The target is the copper amine oxidase-like N-terminal domain-containing protein from Bacillales: MNKKIPASIVGLSLLLTASAGVYAGANLQEIKAYLNGDLKVKVNGQPVQLNDEQGNAILPITYEGNTYLPVRAVAGALKVAVDYDKETSTVLLGEKTEGVAIKTQRFSDSGYSKDKKQTTYANKDYQEVLYDVRDALRSGSFMLFPDKKYQKLVLQIGAVGADIPKIKIEDSQTKALLKEESVAVKDGMKTIEVDISGVKELFIYFEKLQSDAGYVVPLTTSYYK

The starting design is an 86-residue minibinder: DNRDPISRALDDLQVILDEYAARGAKFKVTIITDKKIVKFEATAEEYSEVELELFRAYVEADSVKITVTIIIDGKTIVVEVEAERD

The two are predicted to dock like this:
């Protein structure tokens, strides 16, 4: 089976450029290993093809009787969050023990505000918010970009001026509805927890916001795990 | 308003479109960016698709020109915004 490997070997070494699992600081050791195209992988009983983010196949490595699988491909197949902390040379898998504030990750900044009149809700200053209160009957929306790095979203939403009858939280790539909620003014700052395992892009949609009413979403106390 | 010019333009456009979507309008949308051109139609029930494509343009593009034809009560209204980042 050796005659069919040469071009694939070069391609697979390039696929490790984003992976920290091969490069562990300055302590690199050269080894001789084989790409094993005969190895089959099943996830939860189903055969899978391990692919990089570009859709290219990744082959397992066999070395001294052990099997090594690309961590991002395996985590993706299991729908487990994966990240790499470059400063500590650490591969991170699964739910975070401490929350990561959504403001530290990419989000749509429509309605972003640091204005204390808008960032203060129920006598608490949230400092940085997404805020939409307008003199119009309308819908509202924003996007979050967890980039498949997290298992859960903990989102805080306050209704301003009138109740919000319907909020939809969707995976924007698959259109899957992940959570549907309502928020009343009497609820104060409501906390909504959403399973976002494997989600790259979130769409949060507010249906039929009333005139002189809307929402506030704190960026400082809403977080991912 | 010291916000990003594309964010401001999309916010101004969304103010208008949100009102017409609540009234049951239909939309024909053309989004021209430095990266791509997107054209589609949407009913009021599909309005989230309009908002999603506007946010994608905001995220991905350095310049936008967006034309929306709003169809409601047998009338046609055209709204256009244009913005770019430095």
């Amino acid at each position: 089976m050796n005659k069919k490997i040469p071009a694939s070997i070069v391609g697979l070494s390039l696929l490790l450029t984003a992976s920290a699992g091969v490069y562990a600081g300055a302590n690199l050791q050269e080894i001789k290993a084989y790409l094993n195209g005969d190895l089959k992988v099943k996830v939860n009983g189903q055969p899978v093809q391990l692919n990089d983010e570009q859709g290219n196949a990744i082959l397992p490595i066999t070395y001294e009787g052990n099997t090594y699988l690309p961590v991002r491909a395996v985590a993706g197949a299991l729908k487990v969050a994966v990240d790499y902390d470059k400063e500590t040379s650490t591969v991170l898998l699964g739910e975070k023990t401490e929350g990561v504030a959504i403001k530290t990750q990419r989000f749509s900044d429509s309605g972003y505000s640091k204005d204390k009149k808008q960032t203060t809700y129920a006598n608490k200053d949230y400092q940085e918010v997404l805020y939409d209160v307008r003199d119009a009957l309308r819908s509202g929306s924003f996007m979050l970009f967890p980039d498949k790095k997290y298992q859960k979203l903990v989102l805080q939403i306050g209704a301003v001026g009138a109740d919000i009858p319907k909020i939809k939280i969707e995976d924007s790539q698959t259109k899957a509805l992940l959570k549907e909620e309502s928020v009343a003014v009497k609820d104060g700052m409501k906390t909504i927890e959403v399973d976002i395992s494997g989600v790259k892009e979130l769409f949060i949609y507010f249906e039929k916001l009333q005139s002189d009413a809307g929402y506030v979403v704190p960026l400082t106390t809403s977080y991912y795990k | 308003d010291n916000r990003d010019p594309i964010s401001r333009a999309l916010d101004d456009l969304q103010v208008i479109l949100d009102e017409y979507a609540a009234r049951g309008a239909k939309f024909k949308v053309t989004i021209i960016t430095d990266k791509k051109i997107v054209k589609f139609e949407a009913t009021a029930e599909e309005y989230s698709e309009v908002e999603l494509e506007l946010f994608r343009a905001y995220v991905e593009a350095d310049s936008v020109k967006i034309t929306v034809t709003i169809i409601i009560d047998g009338k046609t209204i055209v709204v256009e915004v244009e913005a770019e980042r430095d």

The site combines strands carrying Phe142, Met143, Phe203 and Tyr205 with largely polar loops. Binder helix 2 (including positions 48–59) lies across the strands, and helix 1 meets the loops. Below, residues numbered above 100 are the target's and the rest are the binder's. Structures and binding effects alike are computed predictions, not measurements. Each variant is built on the best design so far, called the template.

Q: Phe55 rests against Ser108, Ser141, Phe142, Met143 and Phe203, and Arg56 forms a salt bridge with Glu201. Claim: Phe55Leu with Arg56Glu improves predicted binding. Agree or disagree?

A: Agree, by a wide margin, and this becomes the template. Leu55 keeps the same partners, Glu56 meets Met143 but sits near like-charged Glu201, and helix 1 rearranges its contacts. Leucine may fit better, though neither edit is tested alone.

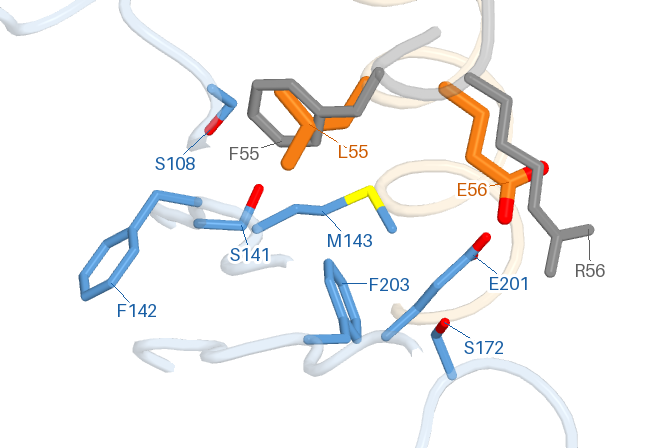
Phe55Leu and Arg56Glu near Met143, Glu201 and Phe203, with old side chains gray, new ones orange and target residues blue. Only one of the repeated predictions is pictured each time, with dashes for its possible hydrogen bonds; some don't hold up in repeat predictions, and the text doesn't count them.

Q: Glu51 hydrogen-bonds to Ser139 and touches Tyr205, while Ile77, in binder strand 4, has no lasting target contact. Would Glu51Arg with Ile77Lys lose grip?

A: Yes, the predicted grip loosens greatly, and no reliable complex emerges. A charge replacing a hydrophobic strand residue might disturb the binder's fold.

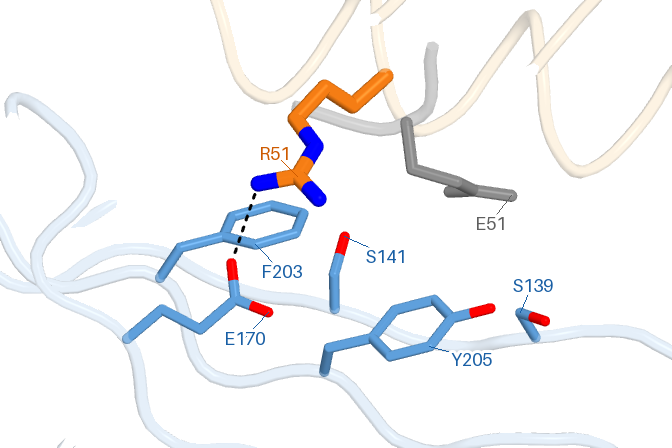
Glu51Arg near Ser139 and Tyr205.

Q: Ser48 touches Tyr205, and Leu52 sits against Met143, Ser172 and Phe203. Where does Ser48Leu with Leu52Tyr stand relative to the template?

A: Behind it in predicted binding. Leu48 adds Phe203 and Tyr52 keeps leucine's partners, but Leu55 loses Ser108 and Glu56 loses Met143. The combined bulk may shift the helix.

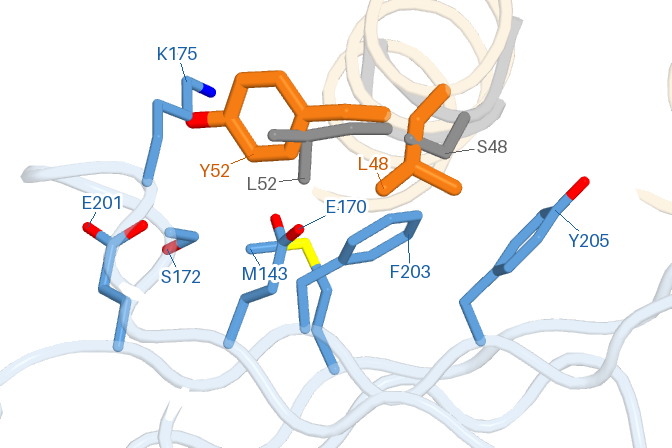
Ser48Leu and Leu52Tyr near Met143, Phe203 and Tyr205.

Q: Ser48 and Glu51 both touch Tyr205, with Glu51 also bonding to Ser139. Is Ser48Ile with Glu51Tyr an upgrade or a downgrade?

A: A large predicted downgrade, leaving the binder's placement uncertain. Two bulkier side chains may crowd Tyr205.

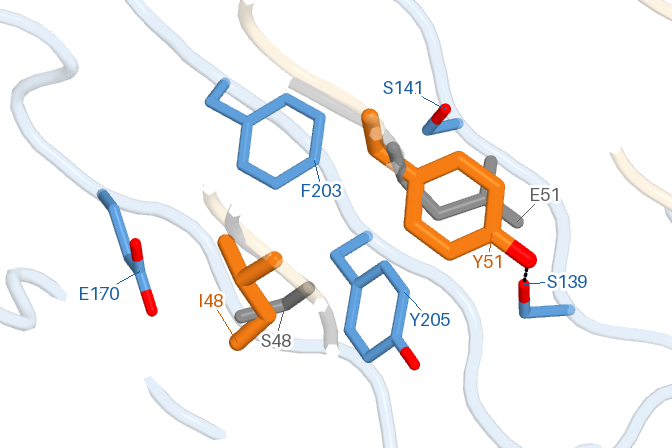
Ser48Ile and Glu51Tyr near Ser139 and Tyr205.

Q: Tyr58 hydrogen-bonds to Asp109 and the Ser110 backbone, and Val59 touches Ser108 and Phe145. Claim: Tyr58Trp with Val59Ala beats the template. Agree or disagree?

A: Disagree; modelled binding is far worse. Trp58 touches Ser108 and Asp109 but makes neither hydrogen bond. Ala59 keeps Phe145 and bonds to Arg106 through its backbone, while Asp11 in helix 1 loses its salt bridge to Arg134. Losing tyrosine's hydrogen bonds plausibly contributes.

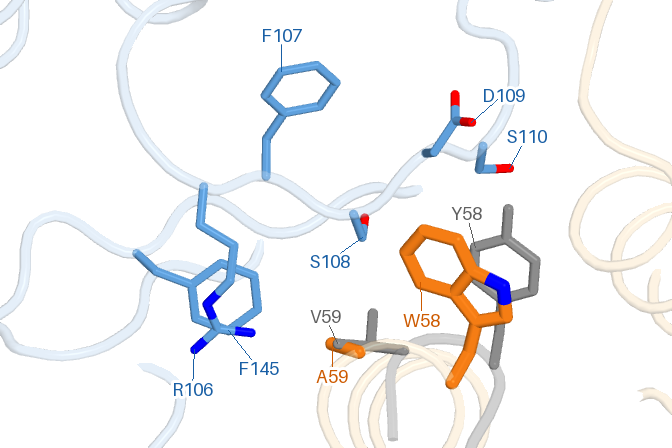
Tyr58Trp and Val59Ala near Asp109, Ser110 and Phe145.

Q: Glu51 lies against Tyr205 and bonds to Ser139. Would Glu51Arg alone loosen the grip?

A: No, the predicted grip tightens, and this becomes the template. Arg51 keeps Tyr205 and hydrogen-bonds to both the side chain and backbone of Ser139, probably helped by its reach and multiple donors. This points to Ile77Lys as the likely liability in the earlier pair.

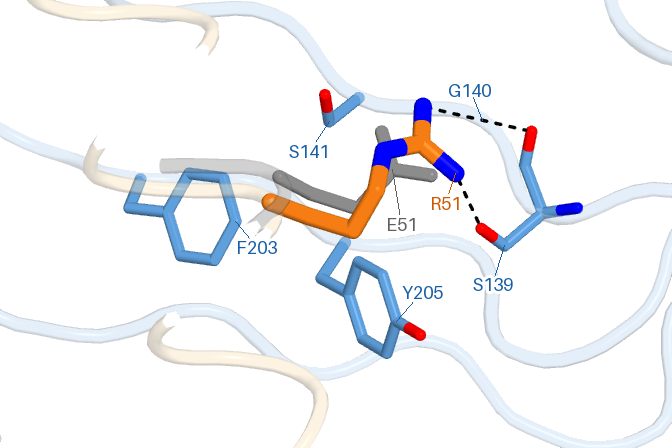
Glu51Arg near Ser139, Gly140 and Tyr205.

Q: Arg51 holds Ser139 and Tyr205, and Leu52 meets Met143, Ser172 and Phe203. Where does Arg51Tyr with Leu52Gln stand?

A: Far behind in the prediction, without a dependable binding arrangement. The pair probably sacrifices arginine's hydrogen bonds while putting a polar amide on a hydrophobic patch.

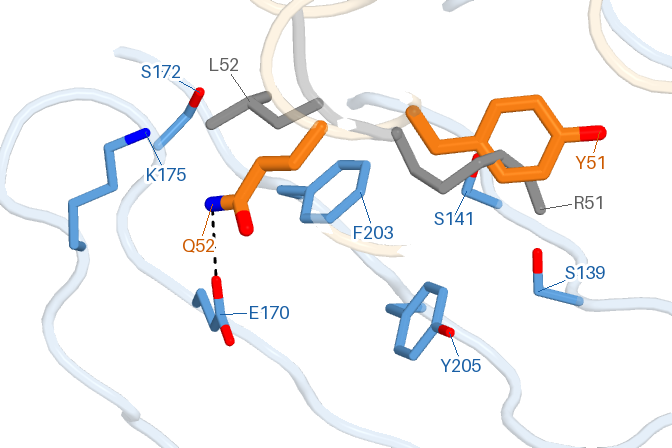
Arg51Tyr and Leu52Gln near Ser139, Ser172 and Phe203.

Q: Glu56 touches Met143 close to Glu201, and Val59 sits against Ser108 and Phe145. Is Glu56Ile with Val59Met an upgrade or a downgrade?

A: A steep computed downgrade, with no trustworthy complex. Removing a like-charge pairing is evidently not enough, and methionine may be too long for position 59.

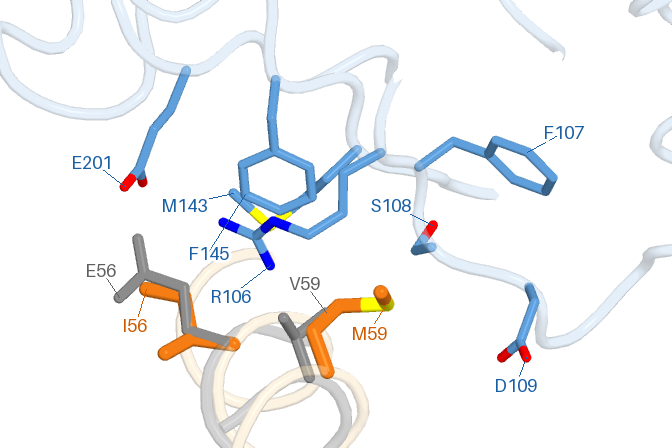
Glu56Ile and Val59Met, laid onto the earlier design's pose, near Met143, Phe145 and Glu201.

Q: Ser7, in helix 1, only grazes Ser110. Claim: Ser7Ile improves on the template. Agree or disagree?

A: Disagree; predicted binding is far worse, and the binder cannot be placed reliably. So faint a contact does not explain so large an effect.

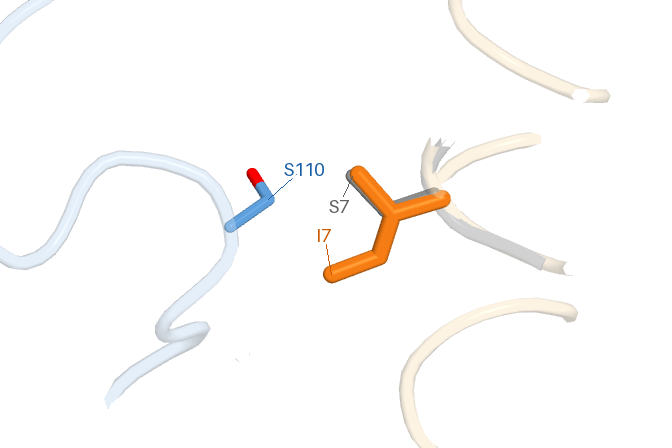
Ser7Ile, laid onto the earlier design's pose, near Ser110.

Q: Ser7 brushes Ser110, and Leu52 covers Met143, Ser172 and Phe203. Would Ser7Met with Leu52Lys lose grip?

A: Yes, the modelled grip loosens sharply. Met7 rests on Ser110, which Tyr58 no longer leans against. Lys52 keeps Phe203 and bonds to the Ser172 backbone, but leaves Met143 and approaches Lys175. Charge repulsion and crowding at Ser110 could both contribute.

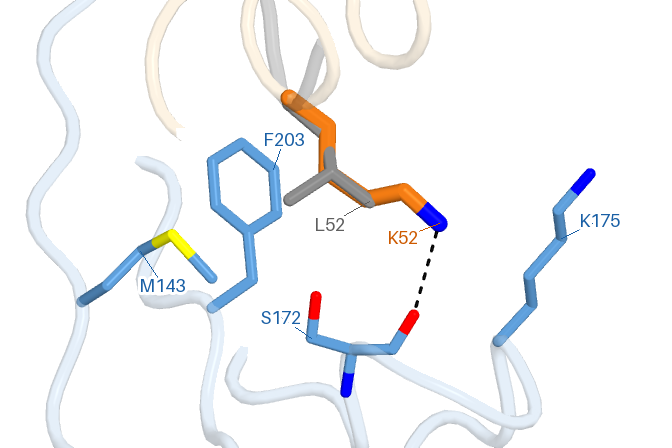
Leu52Lys near Met143, Ser172, Lys175 and Phe203.

Q: Glu49 touches Lys175, and Glu56 touches Met143 beside Glu201. Where does Glu49Asp with Glu56Arg stand?

A: Ahead in predicted binding, so it becomes the template. Asp49 forms a salt bridge with Lys175. The restored Arg56 keeps Met143, pairs with Glu201 and hydrogen-bonds to the side chain and backbone of Ser172. Better charge matching is the likely reason, though each edit's share is unknown.

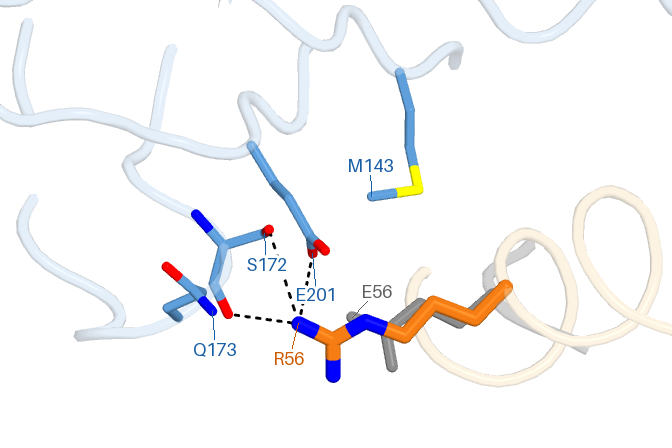
Glu56Arg near Met143, Ser172 and Glu201.

Q: Leu52 contacts Met143, Ser172 and Phe203, and Val59 contacts Ser108 and Phe145. Is Leu52Phe with Val59Arg an upgrade or a downgrade?

A: A major predicted downgrade, with no settled docking. Both replacements are larger and may keep helix 2 from seating.

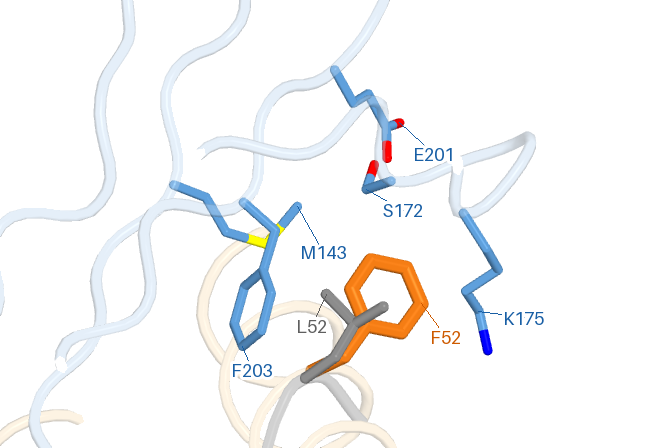
Leu52Phe near Met143, Ser172 and Phe203.

Q: Val59 nestles against Ser108 and Phe145. Claim: Val59Tyr alone beats the template. Agree or disagree?

A: Disagree; computed binding is far worse. Tyr59 keeps Phe145 and hydrogen-bonds to Arg106 but leaves Ser108, and Tyr58 loses its bond to Asp109. The ring seems to gain a contact at its neighbour's expense.

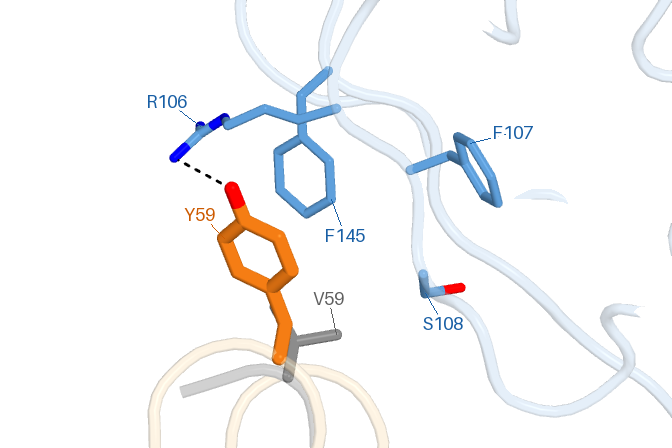
Val59Tyr near Arg106, Ser108 and Phe145.

Q: Asp49 pairs with Lys175, and Leu52 lies on Met143, Ser172 and Phe203. Would Asp49Glu with Leu52Phe lose grip?

A: Yes, the grip is expected to loosen. Both new residues keep those partners, but Arg56 loses Met143 and its bond to the Ser172 backbone. The ring may nudge Arg56 aside.

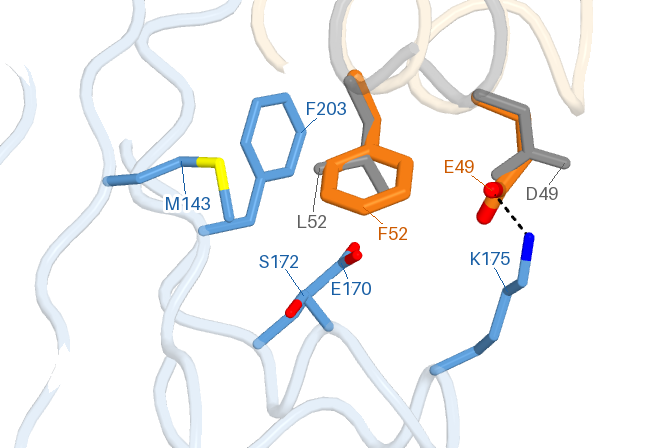
Asp49Glu and Leu52Phe near Met143, Lys175 and Phe203.

Q: Asp49 bridges to Lys175, and Leu55 sits among Ser141, Phe142, Met143 and Phe203. Where does Asp49Lys with Leu55Lys stand?

A: Behind the template in modelled binding. Lys49 finds no stable partner. Lys55 hydrogen-bonds to Ser110 and the Ser141 backbone but leaves both phenylalanines. The new bonds apparently cannot repay the lost salt bridge and hydrophobic contact.

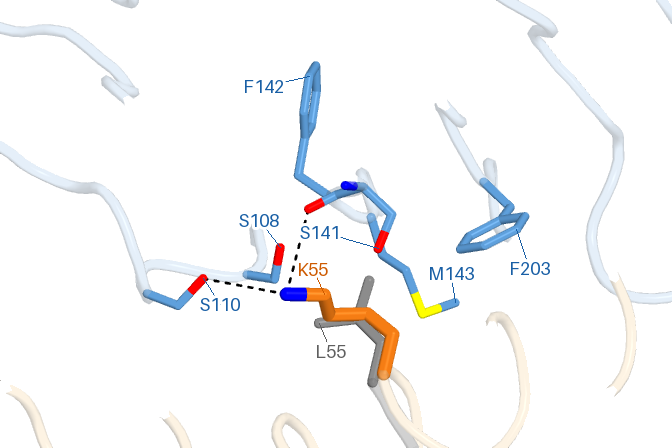
Leu55Lys near Ser110, Ser141, Phe142 and Phe203.

Q: Arg51 bonds to Ser139 and touches Tyr205, and Leu52 meets Met143, Ser172 and Phe203. Is Arg51Ser with Leu52Tyr an upgrade or a downgrade?

A: Neither; the prediction is roughly a sideways move, and the template stays. Ser51 keeps only Tyr205, Tyr52 retains leucine's partners, and Arg56 loses its bond to the Ser172 backbone. Helix 1 may compensate, as Asp18 bonds to the Arg138 backbone and Glu19 forms a salt bridge with that arginine.

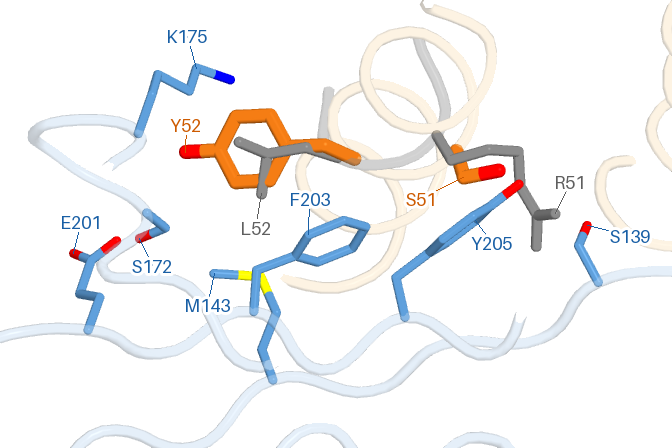
Arg51Ser and Leu52Tyr near Ser139, Phe203 and Tyr205.

Q: Arg56 engages Met143, Ser172 and Glu201, and Tyr58 bonds to Asp109 and Ser110. Claim: Arg56Lys with Tyr58Glu outdoes the template. Agree or disagree?

A: Disagree; predicted binding is worse. Lys56 keeps only Met143, and Glu58 merely skims Ser110. Lysine probably cannot reproduce arginine's bonding pattern, and glutamate may be unwelcome near acidic Asp109.

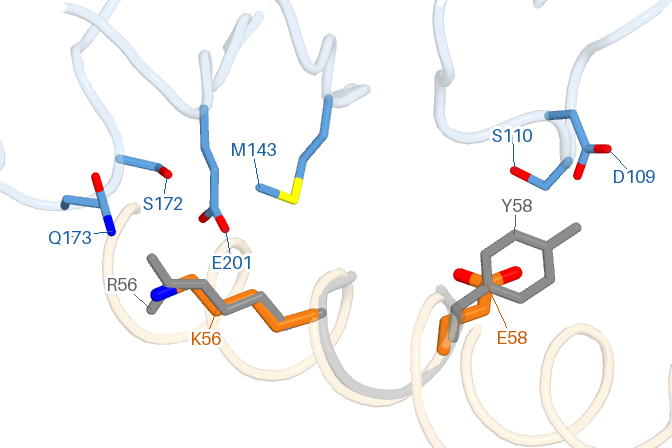
Arg56Lys and Tyr58Glu near Asp109, Ser110, Ser172 and Glu201.

The best design overall carries Glu49Asp, Glu51Arg and Phe55Leu, with position 56 back at arginine. Its interface is modelled confidently, and its predicted binding is far better than the start's.

Its sequence is: DNRDPISRALDDLQVILDEYAARGAKFKVTIITDKKIVKFEATAEEYSDVRLELLRAYVEADSVKITVTIIIDGKTIVVEVEAERD

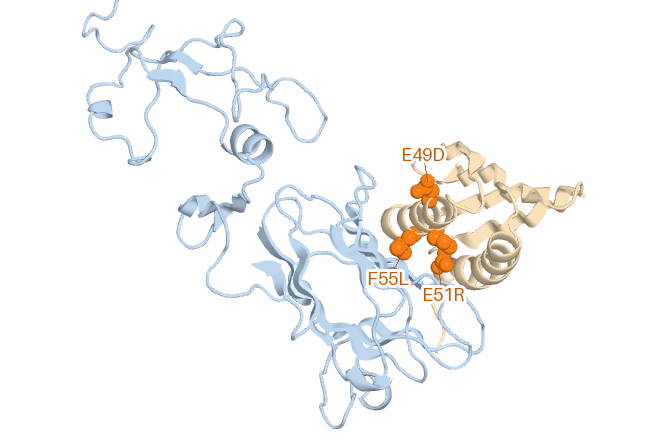
The final complex, with the target pale blue, the binder pale orange and side chains that differ from the start as orange spheres.

The predictions favor a binder whose helix 2 carries the interface with compact hydrophobic side chains: Leu52 and Leu55 on target Met143 and Phe203, and Val59 on Phe145. Around these they favor matched polar partners: Asp49 for Lys175, Arg51 for Ser139, Arg56 for Ser172 and Glu201, and Tyr58 for Asp109 and Ser110. Helix 1 adds acidic support, with Asp11 at Arg134 and Asp18 at Ser139.

Single edits argue against isoleucine at position 7 and tyrosine at 59. Paired edits argue, less directly, against enlarging Ser48, replacing Tyr58, or placing lysine at 49, 52, 55 or 77. No variant with an aromatic ring at 51 or 52 improves predicted binding.